The starting design is an 87-residue minibinder that lays its fourth and fifth helices against aspartate racemase from Enterobacteriaceae. All structures and binding outcomes here are computed predictions, not assay results.

Target: MCFVDHFTDSALESLPAEAGKVAILATGPTHEAGFYQQRIRDSGREVIDSQELRSTTTSLIGLVKAKGFRDPEVQARWHNLMSMVGSTQADAVLIACTDLSPLISRNSFNFAIMDTATSLSRATIRHYRRLIEEKNDSGTAR

Starting design: GPRAKLERGEYSDDDLDKMQKIFEDKNLSLREQVKKVLIEFAGLSPKEIEAFLEAFFENTKYYSNFTPRSLAFFMRMLFIELAKQLN

Computed backbone of the complex, before any changes:
């Protein structure tokens, strides 16, 4: 059955309930693995995935690695990729590549942006907080 | 100090480069690399380090795509999230 890892659950939990069409931006190997696509479909949502989105995403990841997140060309290509997502009629986009996470801005788009790394980081810190609270509640840490 | 940096939740590109170099150190295990980053960039106590490592590895155990660069970015994300809760 679906073997759902923890950060996939956290990312899907962050998607708006009404998001029926979800675009995925990830590396080629991540697309080939199909984990995000299957989980989205299992939640009753349609996956938007195209060769154009894949190739544009791959090119941007390479440019980020070469020039960094603040580079004006990187920023311009990020906005172009977001325009492409908007043209697909996606209700949300799932960013499943940590190299893209720093490009996510507070700019509003016609779709929600969900970042798997952000969801995973929140889940990890919640877990950390529980562990710290448990140690403090034990009251006898040595 | 590093604890103050955590409290502000502010990590420069230079901080990320330094974290990346730690994750590139072949003489350290991943656990040792993460521990070093927690000490040098967040100033966590031994008790905090053990809890953080437990949460880190439990939550990432099925994720195999980290590189030294993406680990550095992920660590910054963790510190920013933790800083929000230190308000």
């Amino acid at each position: 059955m679906c073997f759902v890892d923890h950060f996939t659950d956290s990312a899907l939990e962050s998607l708006p309930a009404e998001a029926g069409k979800v675009a995925i931006l990830a590396t080629g190997p991540t697309h080939e693995a199909g984990f995000y696509q299957q989980r989205i479909r299992d939640s009753g949502r349609e996956v938007i995935d195209s060769q154009e989105l894949r190739s544009t995403t791959t090119s941007l990841i390479g440019l980020v690695k070469a020039k960094g997140f603040r580079d004006p060309e990187v920023q311009a290509r990020w906005h172009n990729l977001m325009s492409m997502v908007g043209s697909t009629q996606a209700d949300a986009v799932l960013i499943a590549c940590t190299d893209l996470s720093p490009l996510i801005s507070r700019n509003s788009f016609n779709f929600a942006i969900m970042d798997t790394a952000t969801s995973l980081s929140r889940a990890t810190i919640r877990h950390y907080r529980r562990l710290i609270e448990e140690k403090n509640d034990s009251g006898t840490a040595r | 100090g590093p604890r103050a940096k955590l409290e502000r939740g502010e990590y420069s590109d230079d901080d990320l480069d330094k974290m990346q170099k730690i994750f590139e150190d072949k003489n350290l295990s991943l656990r040792e690399q993460v521990k070093k980053v927690l000490i040098e960039f967040a100033g966590l106590s031994p008790k905090e380090i053990e809890a953080f490592l437990e949460a880190f590895f439990e939550n990432t155990k099925y994720y195999s795509n980290f590189t030294p660069r993406s680990l550095a970015f992920f660590m910054r994300m963790l510190f920013i999230e933790l800083a929000k809760q230190l308000n």

Binder F52, A55, F74, M77, L78 and L82 cover the target helix bearing S121, T124, I125 and Y128. Binder R69 and F73 reach a neighbouring patch around target K65, F69 and P102. Binder D13 and E81 form salt bridges with target R70 and R122, respectively. This design is the first incumbent, the best so far, on which edits are made.

Step 1 changes E to V at position 54, A to L at 55 and S to Q at 70, lowering predicted binding. Q70 gains a hydrogen bond to target D99, but V54 leaves target L131, and binder F52, E58 and N59 lose packing. The larger L55 may hold the fourth helix away.

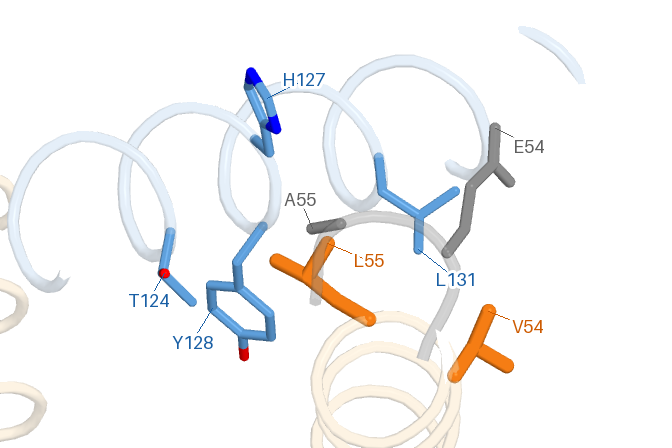
A to L at 55 and E to V at 54, old side chains gray and new orange, with target H127, Y128 and L131 in blue. Here and below, any dashes link polar atoms that lie close in one sampled model; the text follows the consensus of the predictions, so the two can differ.

Step 2 mutates F to T at position 52, N to S at 59 and Q to E at 85; predicted binding is diminished. Little of the aromatic packing on target I125 and Y128 survives with T52, and S59 loses the hydrogen bond to target H127. A salt bridge from E85 to target R129 apparently cannot compensate.

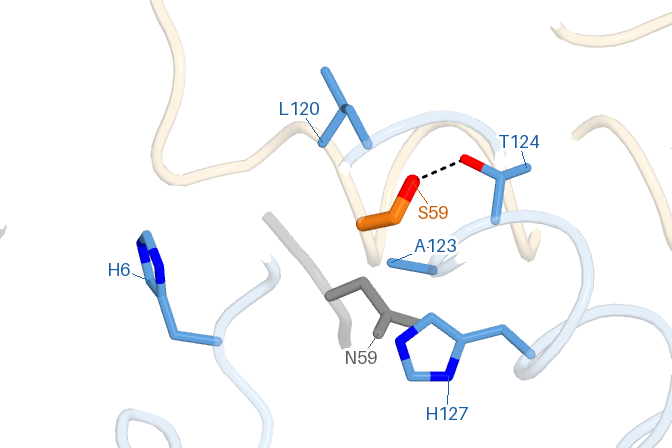
N to S at 59, with target T124 and H127.

With K to T at position 47, A to Y at 55 and L to N at 78, step 3 is predicted to underperform the incumbent. The pose shifts, Y55 reaches target F3, and T47 loses the hydrogen bond to target N136. Polar N78 bonds to target S121 but gives up hydrophobic contact with I125.

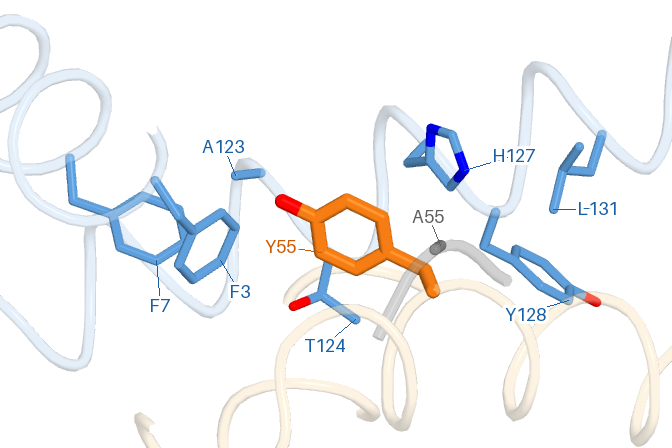
A to Y at 55, with target F3, A123, T124 and H127.

In step 4, the variant with D to F at position 13, E to T at 48 and E to L at 81 is computed to be on par with the incumbent, which stays. Both salt bridges vanish, but F13 rests against target F69 and R70, and L81 against target S121, R122 and I125. Nonpolar contact may offset the lost charge pairing.

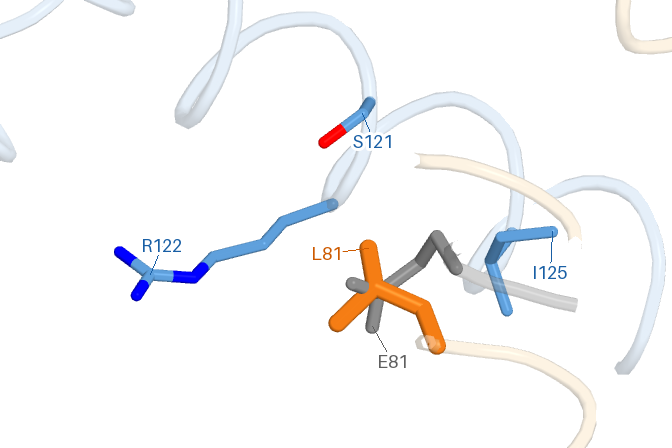
E to L at 81, with target S121, R122 and I125.

Step 5 changes E to I at position 54, N to Y at 59 and L to V at 78, keeping predicted binding steady. Y59 trades the hydrogen bond to target H127 for broader packing, while the shorter V78 leaves target T124 but holds S121 and I125.

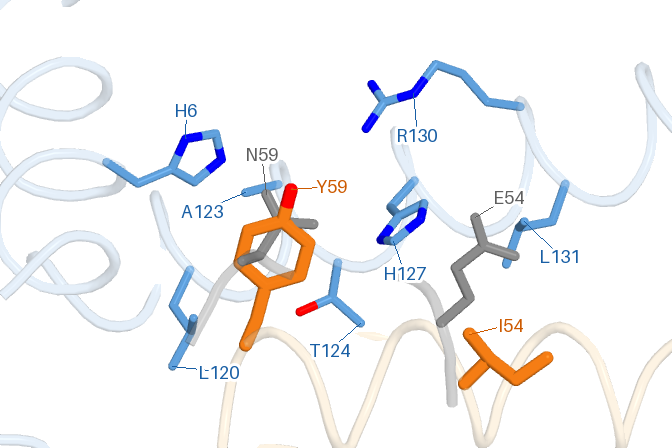
N to Y at 59 and E to I at 54, with target L120, H127 and L131.

Step 6 mutates F to I at position 52, E to M at 54 and A to F at 55; predicted binding is sharply diminished. No reliable pose emerges, so contacts cannot explain the loss. Crowding is plausible where alanine sat against target H127 and Y128.

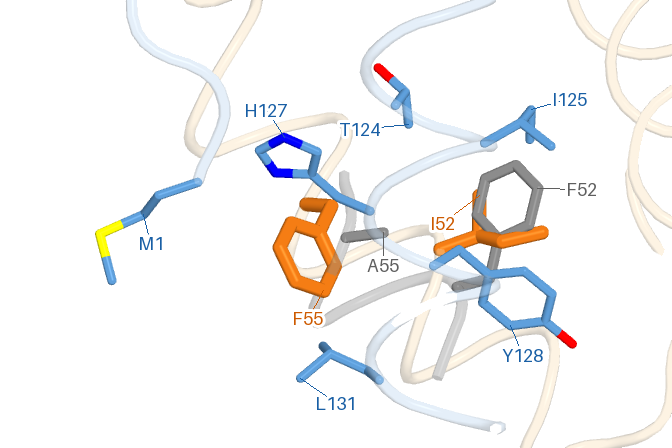
A to F at 55 and F to I at 52, with target I125, H127 and Y128.

With F to D at position 52, E to T at 58 and R to K at 69, step 7 is predicted to fall far below the incumbent. Placement is again uncertain. A carboxylate beside target I125 and Y128 could be costly to bury, though that edit is not isolated.

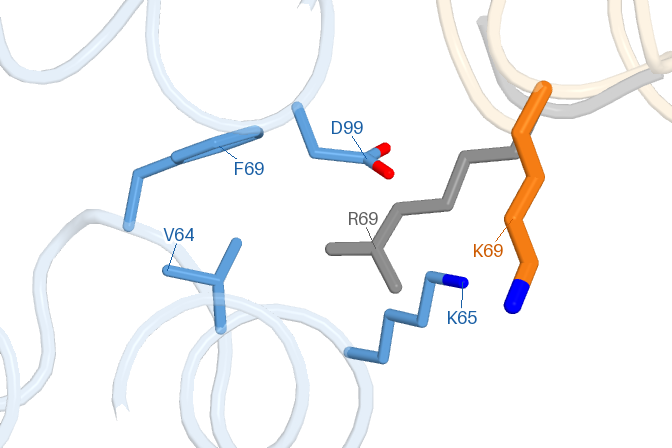
R to K at 69, overlaid on the earlier pose, with target V64, K65 and D99.

In step 8, the variant with E to L at position 54, R to V at 69 and L to Y at 78 is modelled as level with the incumbent. V69 cannot make arginine's hydrogen bonds to the backbone of target V64 and K65, and meets target F69 instead. Y78 retains target T124 and I125.

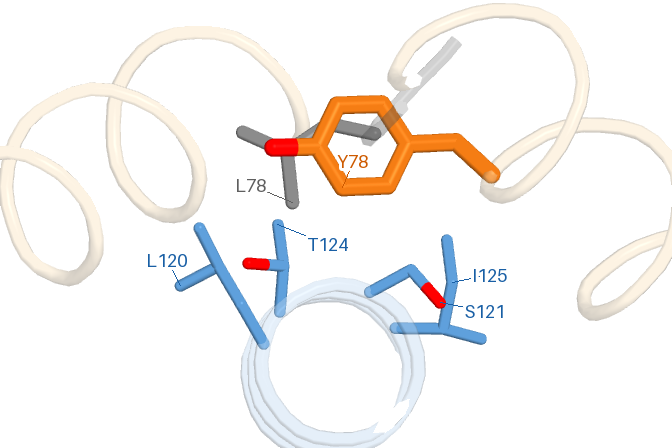
L to Y at 78, with target S121, T124 and I125.

Step 9 changes E to Q at position 81 and Q to Y at 85, leaving predicted binding about the same. The salt bridge to target R122 and hydrogen bond to R129 disappear while packing on both persists, suggesting that neither polar link is essential.

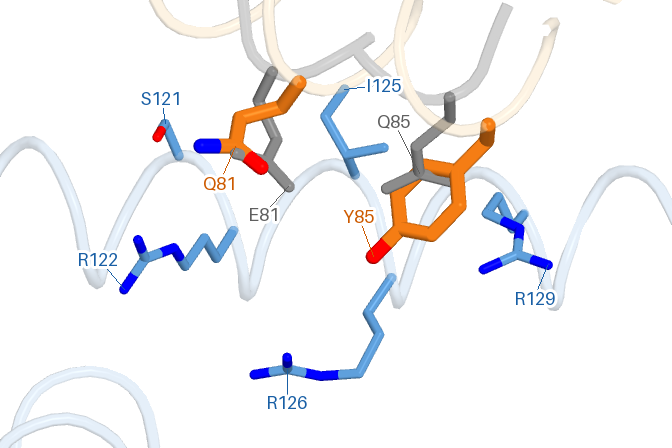
E to Q at 81 and Q to Y at 85, with target R122, I125 and R129.

Step 10 mutates F to I at position 56, E to S at 58 and L to Y at 78; computed binding is weakened. S58 hydrogen-bonds to target H127, but binder N59 loses its contacts and Y78 misses target I125. Since Y78 is tolerated in step 8, the other edits or the combination probably matter.

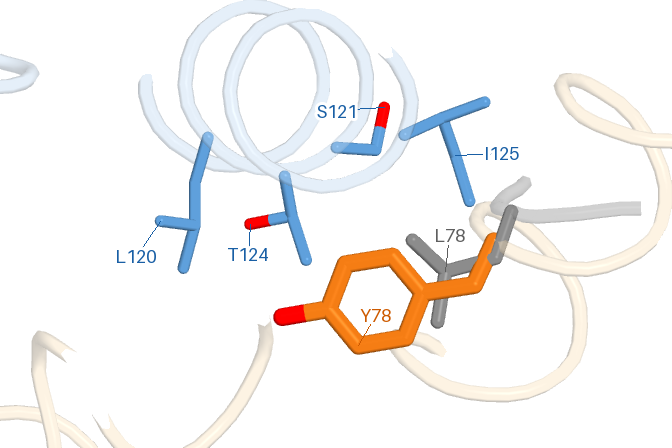
L to Y at 78, with target L120, S121, T124 and I125.

With E to V at position 54, R to N at 76 and E to M at 81, step 11 is predicted to match the incumbent. Binder R76 only grazed target P102, and M81 keeps packing against target R122 and I125. V54 holds target L131 this time, so it is unlikely to explain step 1 alone.

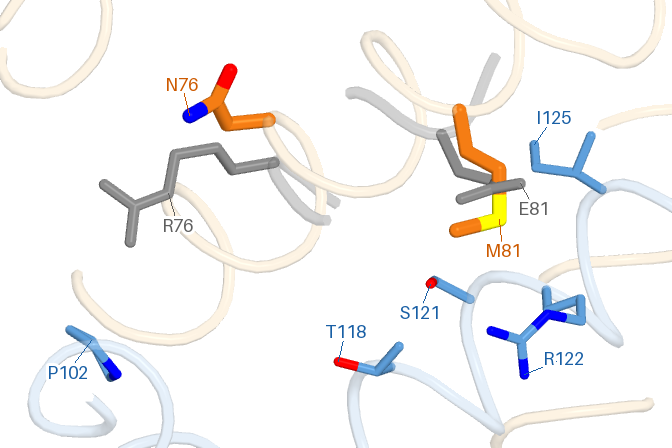
E to M at 81 and R to N at 76, with target P102, R122 and I125.

In step 12, the variant with F to Q at position 52, R to W at 69 and L to W at 82 is expected to bind about as well as the incumbent. Q52 still leans on target Y128, W69 swaps backbone hydrogen bonds for contact with target F69 and P102, and W82 keeps leucine's partners.

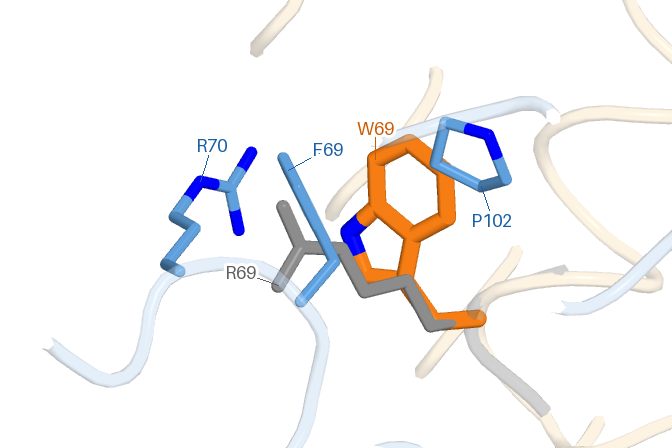
R to W at 69, the old binder overlaid on the new pose, with target F69 and P102.

Step 13 changes K to Q at position 47 and F to I at 73, raising predicted binding. Q47 loses the hydrogen bond to target N136 and only brushes K135, perhaps easing repulsion between lysines. I73 keeps target P102 and exchanges F69 for T98, where a compact branch may fit better. Binder N65 also gains a hydrogen bond to target T30. Neither edit is isolated, and both enter the new incumbent.

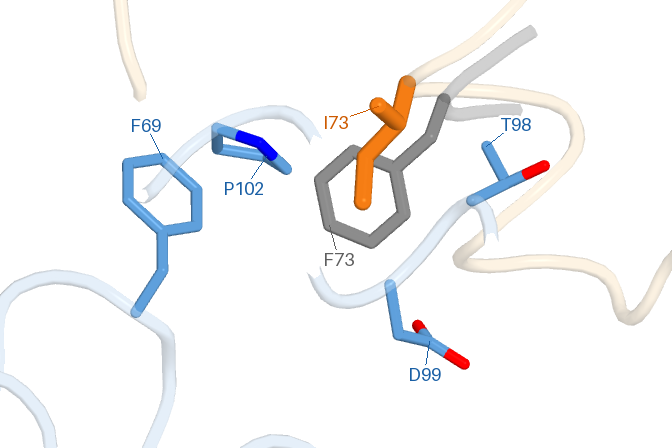
F to I at 73, with target F69, T98 and P102.

Step 14 mutates A to K at position 55 and F to H at 56; predicted binding is greatly diminished. H56 reaches target T124 and H127, but K55 loses target Y128, and binder F52, E54 and E58 shed packing. As in step 1, bulk at 55 may pry the helices apart.

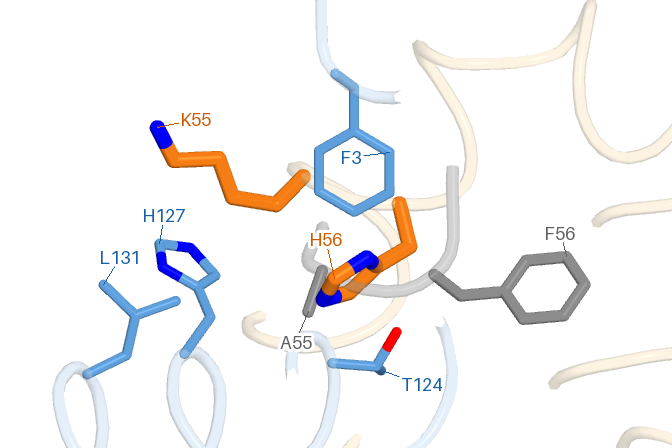
A to K at 55 and F to H at 56, the old binder overlaid on the new pose, with target T124 and H127.

With Q to R at position 20, Y to F at 63 and L to V at 78, step 15 is predicted to outperform the incumbent, and all three edits carry forward. In the outgoing incumbent, loop residue Y63 hydrogen-bonds to target T98 and touches L120. Lacking the hydroxyl, F63 settles against target F7, a suitable nonpolar partner. V78 holds target S121 and I125, and R20 makes no lasting target contact. The aromatic pairing may help, but the credit cannot be separated.

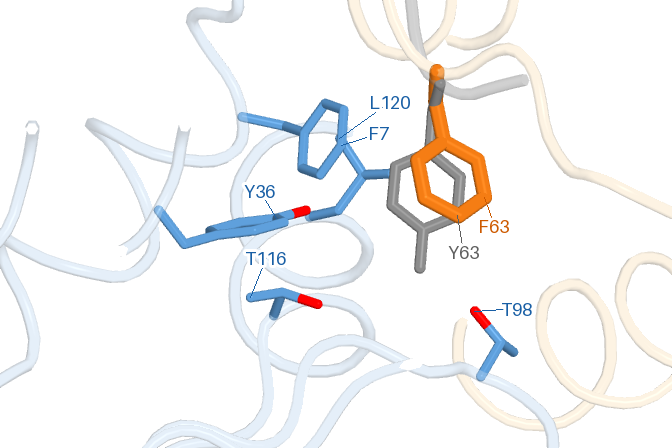
Y to F at 63, with target F7, T98 and L120.

In step 16, the variant with I to H at position 73 and K to R at 84 is predicted to bind worse than the incumbent. R84 avoids the like-charge approach to target R122, but H73 loses target T98, and binder F63 and M77 leave target F7 and S101, respectively.

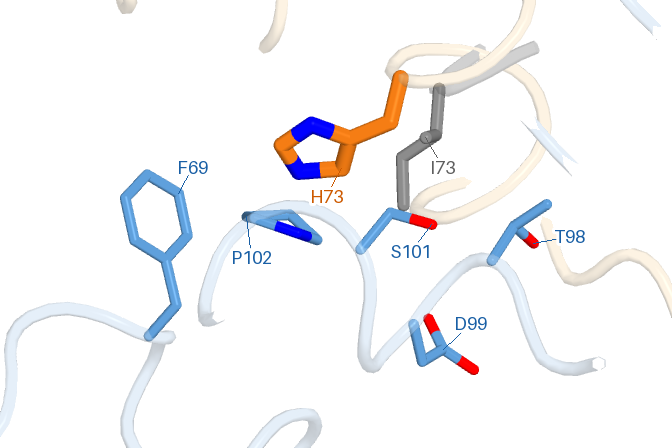
I to H at 73, with target F69, T98 and P102.

Step 17 changes L to M at position 44 and I to H at 73, lowering predicted binding. Either residue at 44 only skims target Y128. Again H73 loses target T98 and binder M77 loses target S101, which points to the more polar histidine as the likely cause.

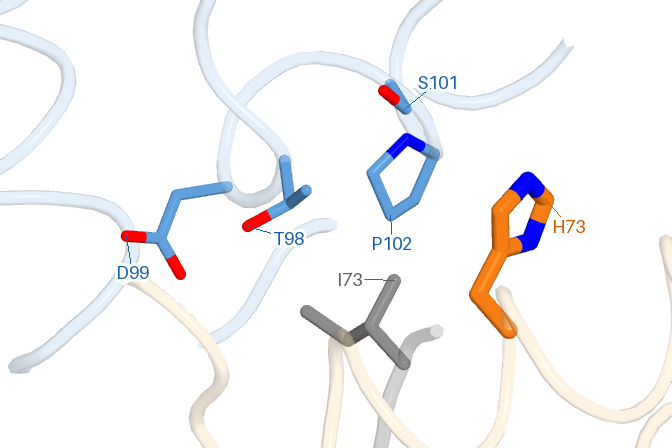
I to H at 73, with target T98, S101 and P102.

The best design overall comes from step 15, with a confidently modelled interface and predicted binding far better than the start. It carries Q to R at position 20, K to Q at 47, Y to F at 63, F to I at 73 and L to V at 78.

Final design: GPRAKLERGEYSDDDLDKMRKIFEDKNLSLREQVKKVLIEFAGLSPQEIEAFLEAFFENTKYFSNFTPRSLAIFMRMVFIELAKQLN

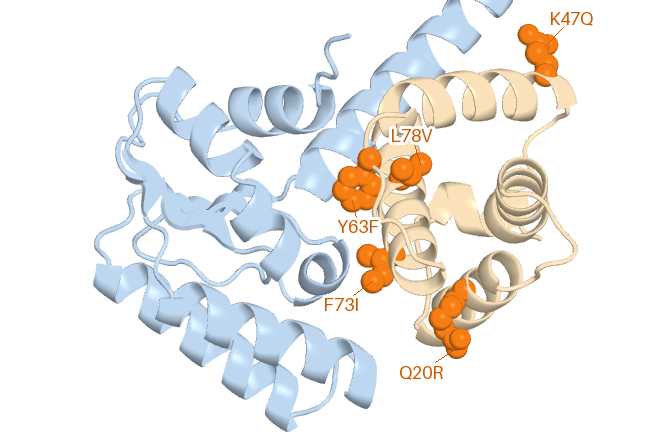
The final complex, target pale blue and binder pale orange, with side chains that differ from the start as orange spheres.

The predictions favor a hydrophobic binder face along the target helix from A117 to Y128, built from F52, V78 and L82 together with the unedited A51, F74 and M77. They also favor aliphatic I73 against target T98 and P102, and aromatic F63 against target F7, though both arrive alongside other edits. Binder positions 69, 81 and 85 tolerate trading polar bonds for packing, while 59 appears to need a side chain that reaches target H127, as N and Y do. The designs to avoid are those with histidine at 73, asparagine at 78, or T, I or D at 52, all judged in combination with other edits. Most consistently, the predictions favor alanine at 55 against target H127 and Y128, since every variant with a larger residue there fares worse.